User: The target is a gp53-like domain-containing protein: MMPVSRYLFIFLNVGLRDAVTGTESMLRIPAFINGQPGTYVIQTQTLTSNTSSGLIVFPEAFNNKCMIIIAVDYASAAVDNSRVRFNIPTKSQCEWFGQTMSVNPTPVSPSSWAWMAIGY

The starting binder is a nanobody, numbered sequentially along its chain: EVQLVESGGGLVQAGGSLRLFCAASGFTVSTSNVAWLRQAPGKRREWVALITKGGYIDYAKSVKDRFTISRDNAKNTVSLQMNSLKPEDTAIYFCAKVDPRTNSNSGSWGQGTQVTVSS

Structure prediction before any mutation:
Amino acid sequence: MMPVSRYLFIFLNVGLRDAVTGTESMLRIPAFINGQPGTYVIQTQTLTSNTSSGLIVFPEAFNNKCMIIIAVDYASAAVDNSRVRFNIPTKSQCEWFGQTMSVNPTPVSPSSWAWMAIGY
Amino acid sequence: EVQLVESGGGLVQAGGSLRLFCAASGFTVSTSNVAWLRQAPGKRREWVALITKGGYIDYAKSVKDRFTISRDNAKNTVSLQMNSLKPEDTAIYFCAKVDPRTNSNSGSWGQGTQVTVSS
Repeated sequence: MMPVSRYLFIFLNVGLRDAVTGTESMLRIPAFINGQPGTYVIQTQTLTSNTSSGLIVFPEAFNNKCMIIIAVDYASAAVDNSRVRFNIPTKSQCEWFGQTMSVNPTPVSPSSWAWMAIGY
Repeated sequence: EVQLVESGGGLVQAGGSLRLFCAASGFTVSTSNVAWLRQAPGKRREWVALITKGGYIDYAKSVKDRFTISRDNAKNTVSLQMNSLKPEDTAIYFCAKVDPRTNSNSGSWGQGTQVTVSS
């Protein structure tokens, strides 16, 4: 069985020495990314919108890329038929579009919704 | 009250250059996220450039390396230098303050400034 010092050495070499940190809206996960030390960042926001489109400016720009952004629409009733679509995100921003969930989508305000972006 | 007034538009030949200005009042550009957007006739408004309160700068792919956003803190203005202009850049250009808590644009709904690029 390996001594405690060997476990610590392995732990440091995989980047787990740094703690996972976060707030209510941001999570930082130290990792090796494409073979290099780095940090995955998850950013979230719950918001209310009164427009049918807009611009998300990330609270913190990603150093390299936004890997993905997703949306959740908080329906107030079963007949709520809105959704949020995105343009391709950059490191710092993403355009969003609210639209109806119909065969011929039209612009609509999503009202209460949230997004989550993951990047590094 | 937050106000942004766009200026500097005009008619220019393809390949030419133009500089737009956004005069801000009711807020400080150096501590705010400010974006340029544009709207061509019959099309939806689209994002062009962003300068964040932390000084990070970002551009739409279609204008990257041709346009440069900057700010003048003494004049409380944001500008957009547009080089190598193409007919597809023809649009009304608007600047906007972007509130990170609502992710809605707090920009001018007024006239904007017309940029027309002739072939």

Reply: The structures and the effect of every replacement are computed predictions, not measurements.

User: Relative to the starting parent, would N103→G in the binder's CDR3 be expected to raise or lower binding?

Reply: Raise it, most likely. N103 hydrogen-bonds to target Q45 and rests against L47 and I56. Glycine gives up those contacts but keeps the backbone hydrogen bond to target W96. Lost contacts do not explain a gain, but removing the side chain may let the loop settle more comfortably. This mutant becomes the parent.

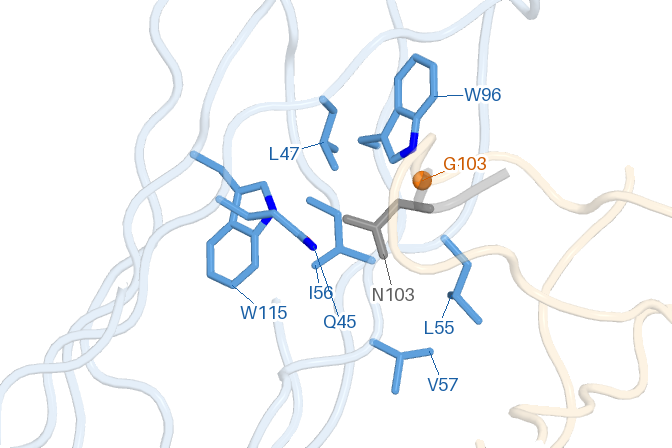
N103→G, with the old side chain gray, the new residue orange, and target residues including Q45, L47, I56 and W96 blue. These views use one predicted model apiece and draw its polar contacts as dashes; the text follows the consensus of the predictions, so the two can differ.

User: Up, down or flat: how does S104→R, next along CDR3, affect predicted binding?

Reply: Down, sharply. S104 lightly brushes target S49, N50, T51 and W96, whereas the arginine mutant has no reliably predicted placement. A long, charged side chain may be hard to fit beside this target loop. The parent keeps serine.

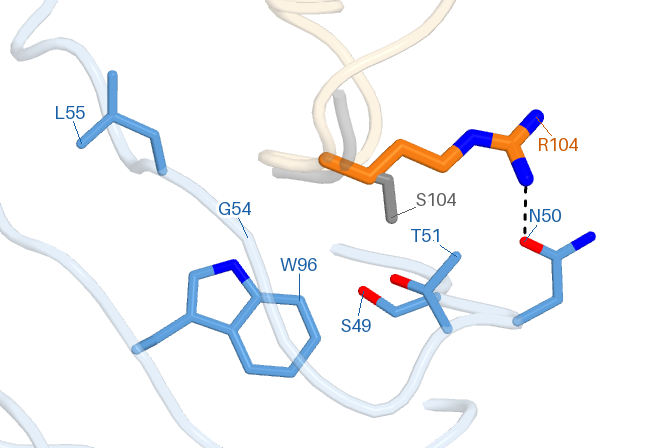
S104→R beside target S49, N50, T51 and W96.

User: Is binding preserved with Y56→T in the binder's CDR2?

Reply: Yes, it is predicted to be essentially preserved. Y56 lies against target A61 and S92. Threonine keeps only the A61 contact, while binder D58 gains a hydrogen bond to the backbone of target S92. Loss and gain may offset each other, and the parent stays as it is.

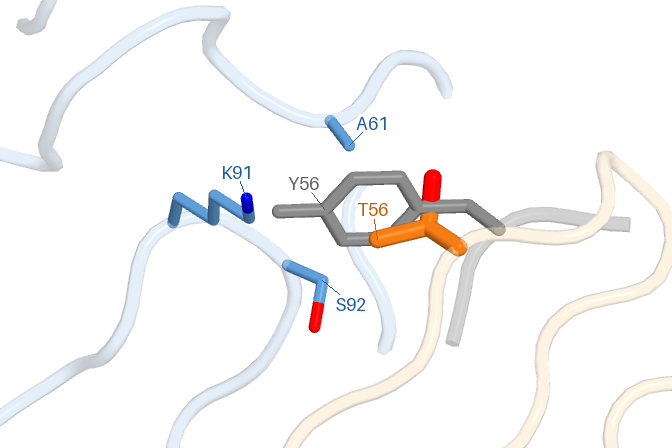
Y56→T with target A61, K91 and S92.

User: Predict the direction in which G103→Y in CDR3 shifts affinity.

Reply: Downward; affinity likely drops a long way. G103 bonds to target W96 through its backbone, and with tyrosine no dependable complex emerges. Since glycine also outperforms asparagine, this spot probably has little room for a side chain. Glycine stays.

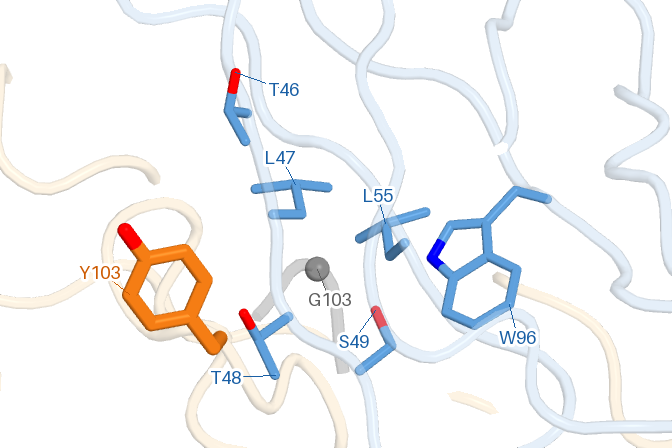
G103→Y laid onto the parent's pose, near target L47, T48, S49, L55 and W96.

User: Would you expect Y56→V in CDR2 to destabilise the complex?

Reply: No, the complex is likely stabilised. Like threonine, valine keeps the contact with target A61 and loses the one with S92, while binder D58 gains its bond to the S92 backbone. The contacts therefore do not separate these similarly shaped residues, but valine's fully nonpolar side chain may better suit the alanine's methyl group. The parent now carries V56 and G103.

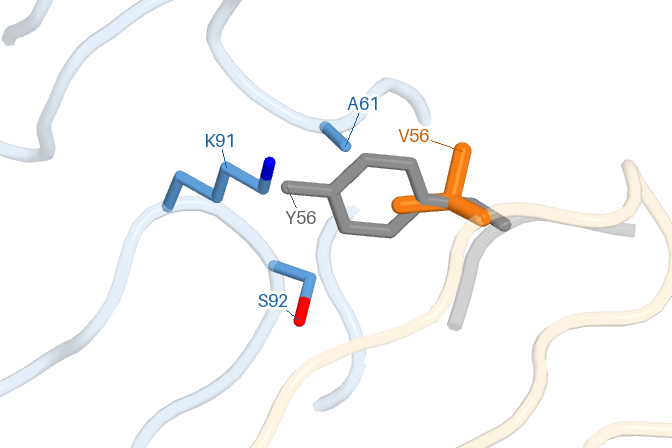
Y56→V with target A61, K91 and S92.

User: Should N33→L in the binder's CDR1 raise or lower binding relative to that parent?

Reply: Lower it, most likely, and by a lot. N33 sits against target V57, but the leucine mutant cannot be placed with confidence. Leucine might seem a natural partner for valine, so the trouble may be its shape or the loss of the polar amide; the contacts do not settle it. N33 stays.

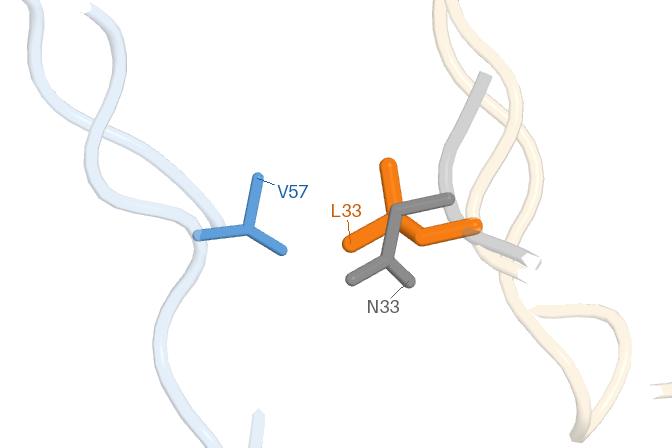
N33→L next to target V57.

User: Up, down or flat for predicted binding with A35→I, also in CDR1?

Reply: Down. A35 only grazes target L55. Isoleucine packs against it, and binder R101 gains a backbone-to-backbone hydrogen bond with target T48. However, binder W47 in the framework loses both its own contact with L55 and its backbone hydrogen bond to target E95. The larger side chain seems to gain its contact at the tryptophan's expense, and the parent keeps alanine.

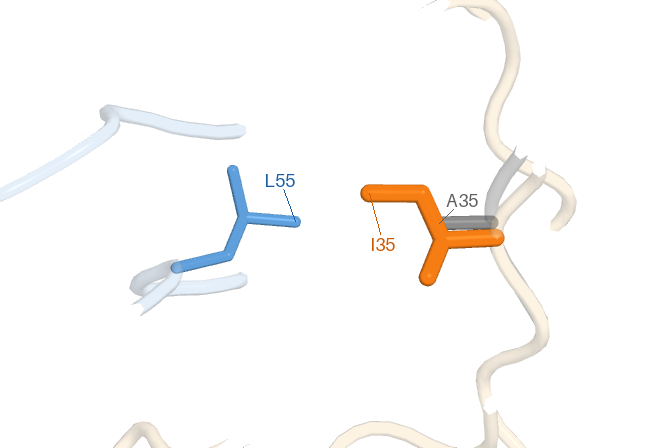
A35→I next to target L55.

User: Is binding preserved in the CDR3 mutant R101→A?

Reply: Yes, essentially, according to the prediction. Arginine makes only glancing contact with target L47 and T48, and alanine does the same, suggesting that the long, charged side chain adds little. The parent is unchanged.

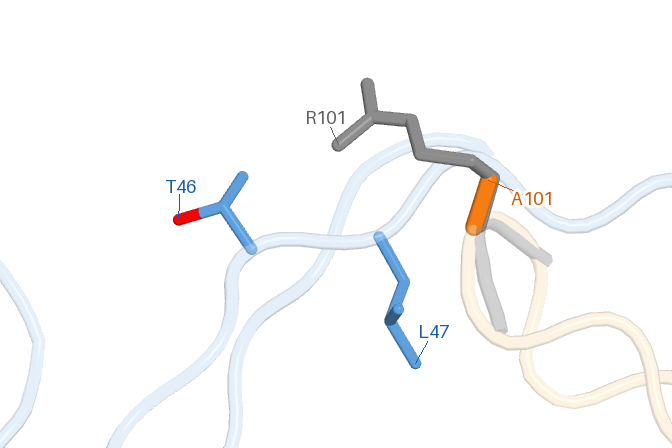
R101→A near target T46 and L47.

User: Which way would R101→S shift affinity?

Reply: Neither way; affinity is likely unchanged. Serine skims target T46 as well as the L47 and T48 that arginine reaches, but its hydroxyl finds no steady hydrogen bond across the interface. R101 stays.

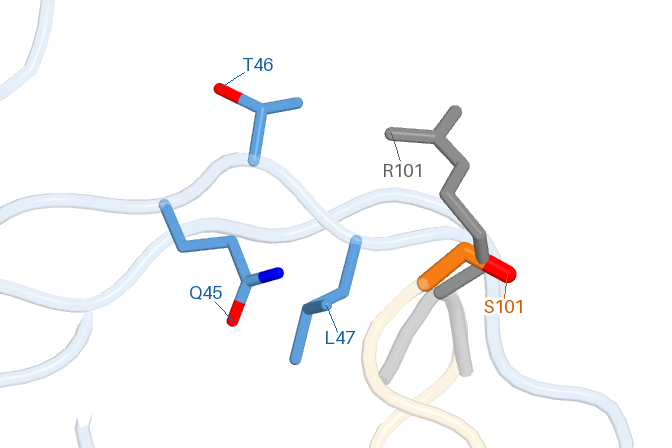
R101→S near target Q45, T46 and L47.

User: Would you expect Y59→V in the binder's CDR2 to destabilise the complex?

Reply: No, stability likely stays the same. Y59 scarcely reaches target T90, and valine has no lasting contact with the target. The ring appears peripheral to the interface, and the replacement is not carried forward.

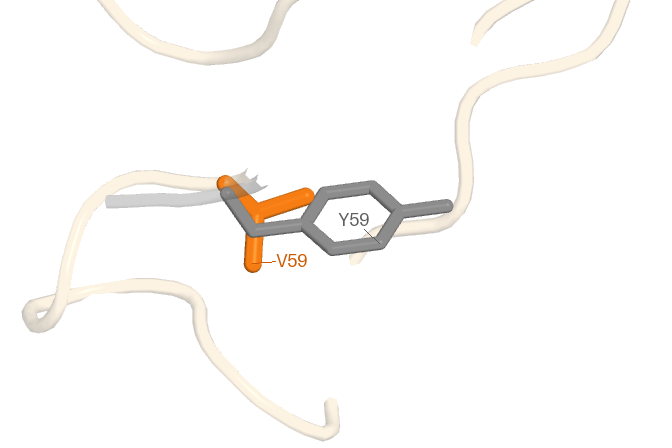
Y59→V, with no target residue close enough to be drawn.

User: Would N105→Y in CDR3 be expected to raise or lower binding?

Reply: Raise it, most likely, and by a wide margin. N105 hardly meets target L55, whereas tyrosine lies against both G54 and L55 of that target strand. Glycine leaves the strand's backbone accessible, and a flat ring plausibly covers it while also meeting the nonpolar leucine. Y105 joins V56 and G103 in the parent.

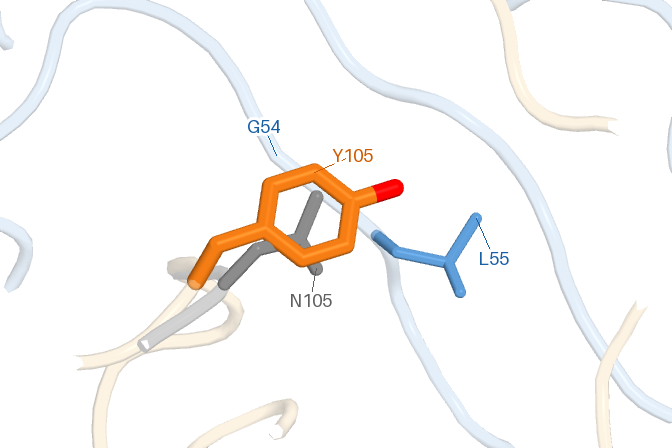
N105→Y with target G54 and L55.

User: Up, down or flat: what does G54→K, in the binder's own CDR2, do to predicted binding?

Reply: Flat. Binder G54 has no persistent target contact, while lysine hydrogen-bonds to the backbone of target P59. The cost of immobilising a flexible side chain and drawing it away from water may cancel the benefit. The parent keeps glycine.

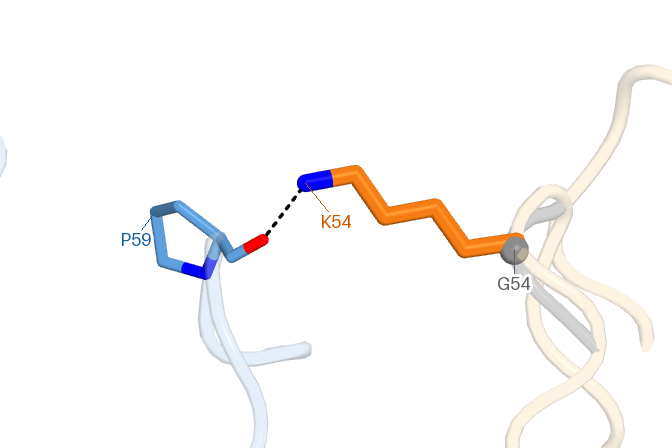
Binder G54→K next to target P59.

User: Is binding preserved with Y105→I in CDR3?

Reply: No, it is predicted to be greatly reduced. Isoleucine still meets target G54 and L55, as tyrosine does, but binder R44 in the framework loses its salt bridge with target E95. A branched side chain may cover the strand less well than a ring and alter how the whole binder sits. Y105 stays.

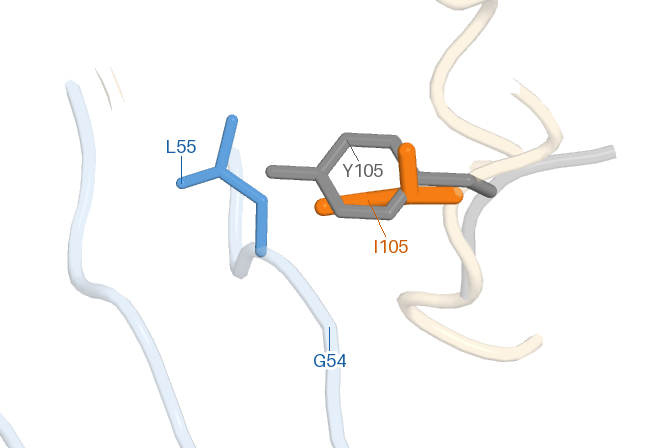
Y105→I with target G54 and L55.

User: Predict the direction in which S104→F in CDR3 moves affinity.

Reply: Downward; affinity likely drops. In the current parent, S104 nestles against target T51 and hydrogen-bonds to it. Phenylalanine touches target T51 and S53 but has no hydroxyl for that bond, and binder Y105 loses its contact with target G54. Together with the arginine mutant, this suggests that the position suits a small polar residue. Serine is retained.

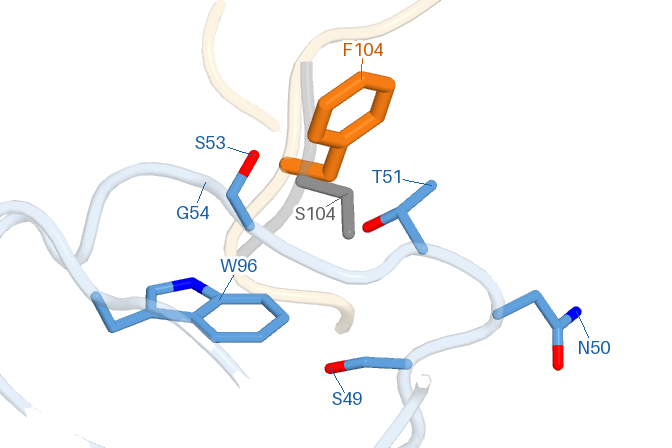
S104→F among target residues including T51, S53 and G54.

User: Would you expect Y105→V to destabilise the complex?

Reply: Yes, the complex is likely destabilised. Valine keeps tyrosine's contacts with target G54 and L55, but binder S104 no longer packs against target T51. Both branched replacements thus reach the same partners as the ring while costing a contact elsewhere, which suggests that shape matters beyond hydrophobicity. The parent keeps tyrosine.

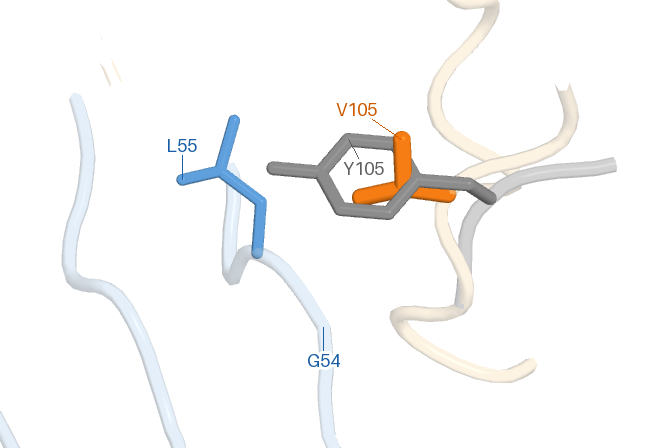
Y105→V with target G54 and L55.

User: Relative to the parent, should R101→N in CDR3 raise or lower binding?

Reply: Neither; it would likely leave binding unchanged. Asparagine adds a faint touch on target Q45 to the marginal ones arginine makes with L47 and T48. As with alanine and serine, side-chain identity seems to matter little here, and R101 remains.

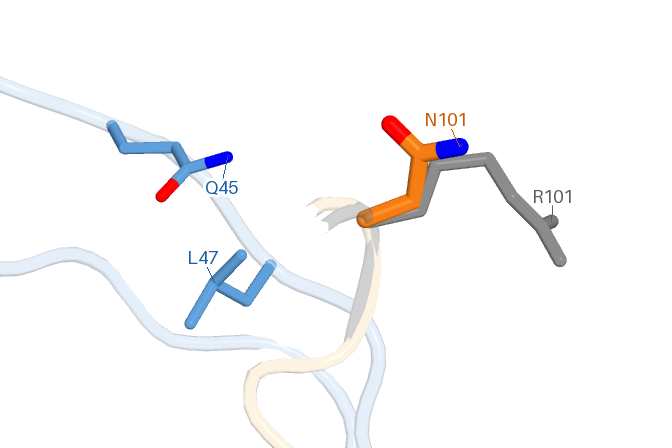
R101→N near target Q45 and L47.

User: Up, down or flat: how does D58→T in the binder's CDR2 affect predicted binding?

Reply: Down, steeply. D58 sits against target T90 and S92, hydrogen-bonds to both, and also bonds to the S92 backbone. Threonine rests on target T90 and K91 and retains a bond to S92, but the bonds to T90 and the S92 backbone disappear. Binder T102 also loses its packing against target T48. A lone hydroxyl probably cannot sustain the network that a carboxylate makes with this loop. D58 stays.

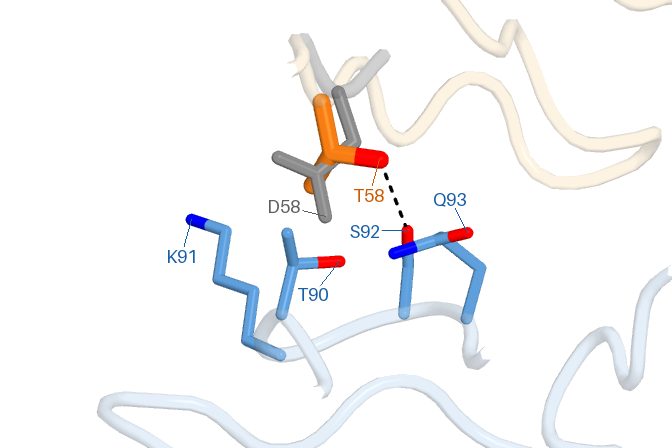
D58→T with target T90, K91, S92 and Q93.

User: Which design comes out best overall?

Reply: The one combining Y56→V, N103→G and N105→Y. Its interface is confidently modelled, and it is predicted to bind far better than the starting nanobody.

Its sequence is: EVQLVESGGGLVQAGGSLRLFCAASGFTVSTSNVAWLRQAPGKRREWVALITKGGVIDYAKSVKDRFTISRDNAKNTVSLQMNSLKPEDTAIYFCAKVDPRTGSYSGSWGQGTQVTVSS

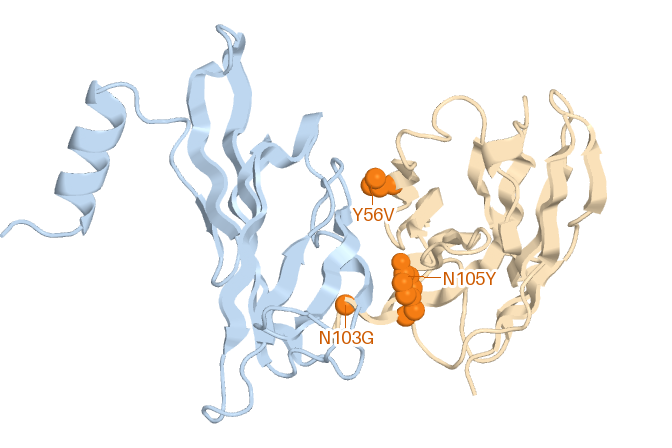
The whole final complex, with the target pale blue, the binder pale orange, and side chains that differ from the start as orange spheres.

User: What does this target want from a binder?

Reply: The predictions favor nonpolar cover for the target strand bearing G54, L55 and V57, with polar contacts around it. Binder Y105, V98, W47 and L50 supply that cover, and N33 also rests on target V57. At binder position 105, tyrosine's ring does better than asparagine, isoleucine or valine. The framework takes part too: W47 reaches target T90, Q93 and E95, while R44 forms a salt bridge with target E95 and lies against F97. Binder R44, W47, L50 and V98 are never replaced, so their importance is inferred from contacts alone.

In CDR3, the predictions favor small residues just ahead of the ring: glycine at 103, whose backbone bonds to target L55 and W96, and serine at 104, which bonds to target T51. The backbones of binder P100 and T102 add bonds to target Q45 and S49, respectively. In CDR2, the preference is for aspartate at 58, facing target T90 and S92, and a compact nonpolar valine at 56, against target A61.

Binder positions 54, 59 and 101 tolerate the replacements tried without benefiting. The predictions argue against bulk at 35, 103 or 104, leucine at 33, a branched aliphatic residue in place of the ring at 105, and trading away the carboxylate at 58.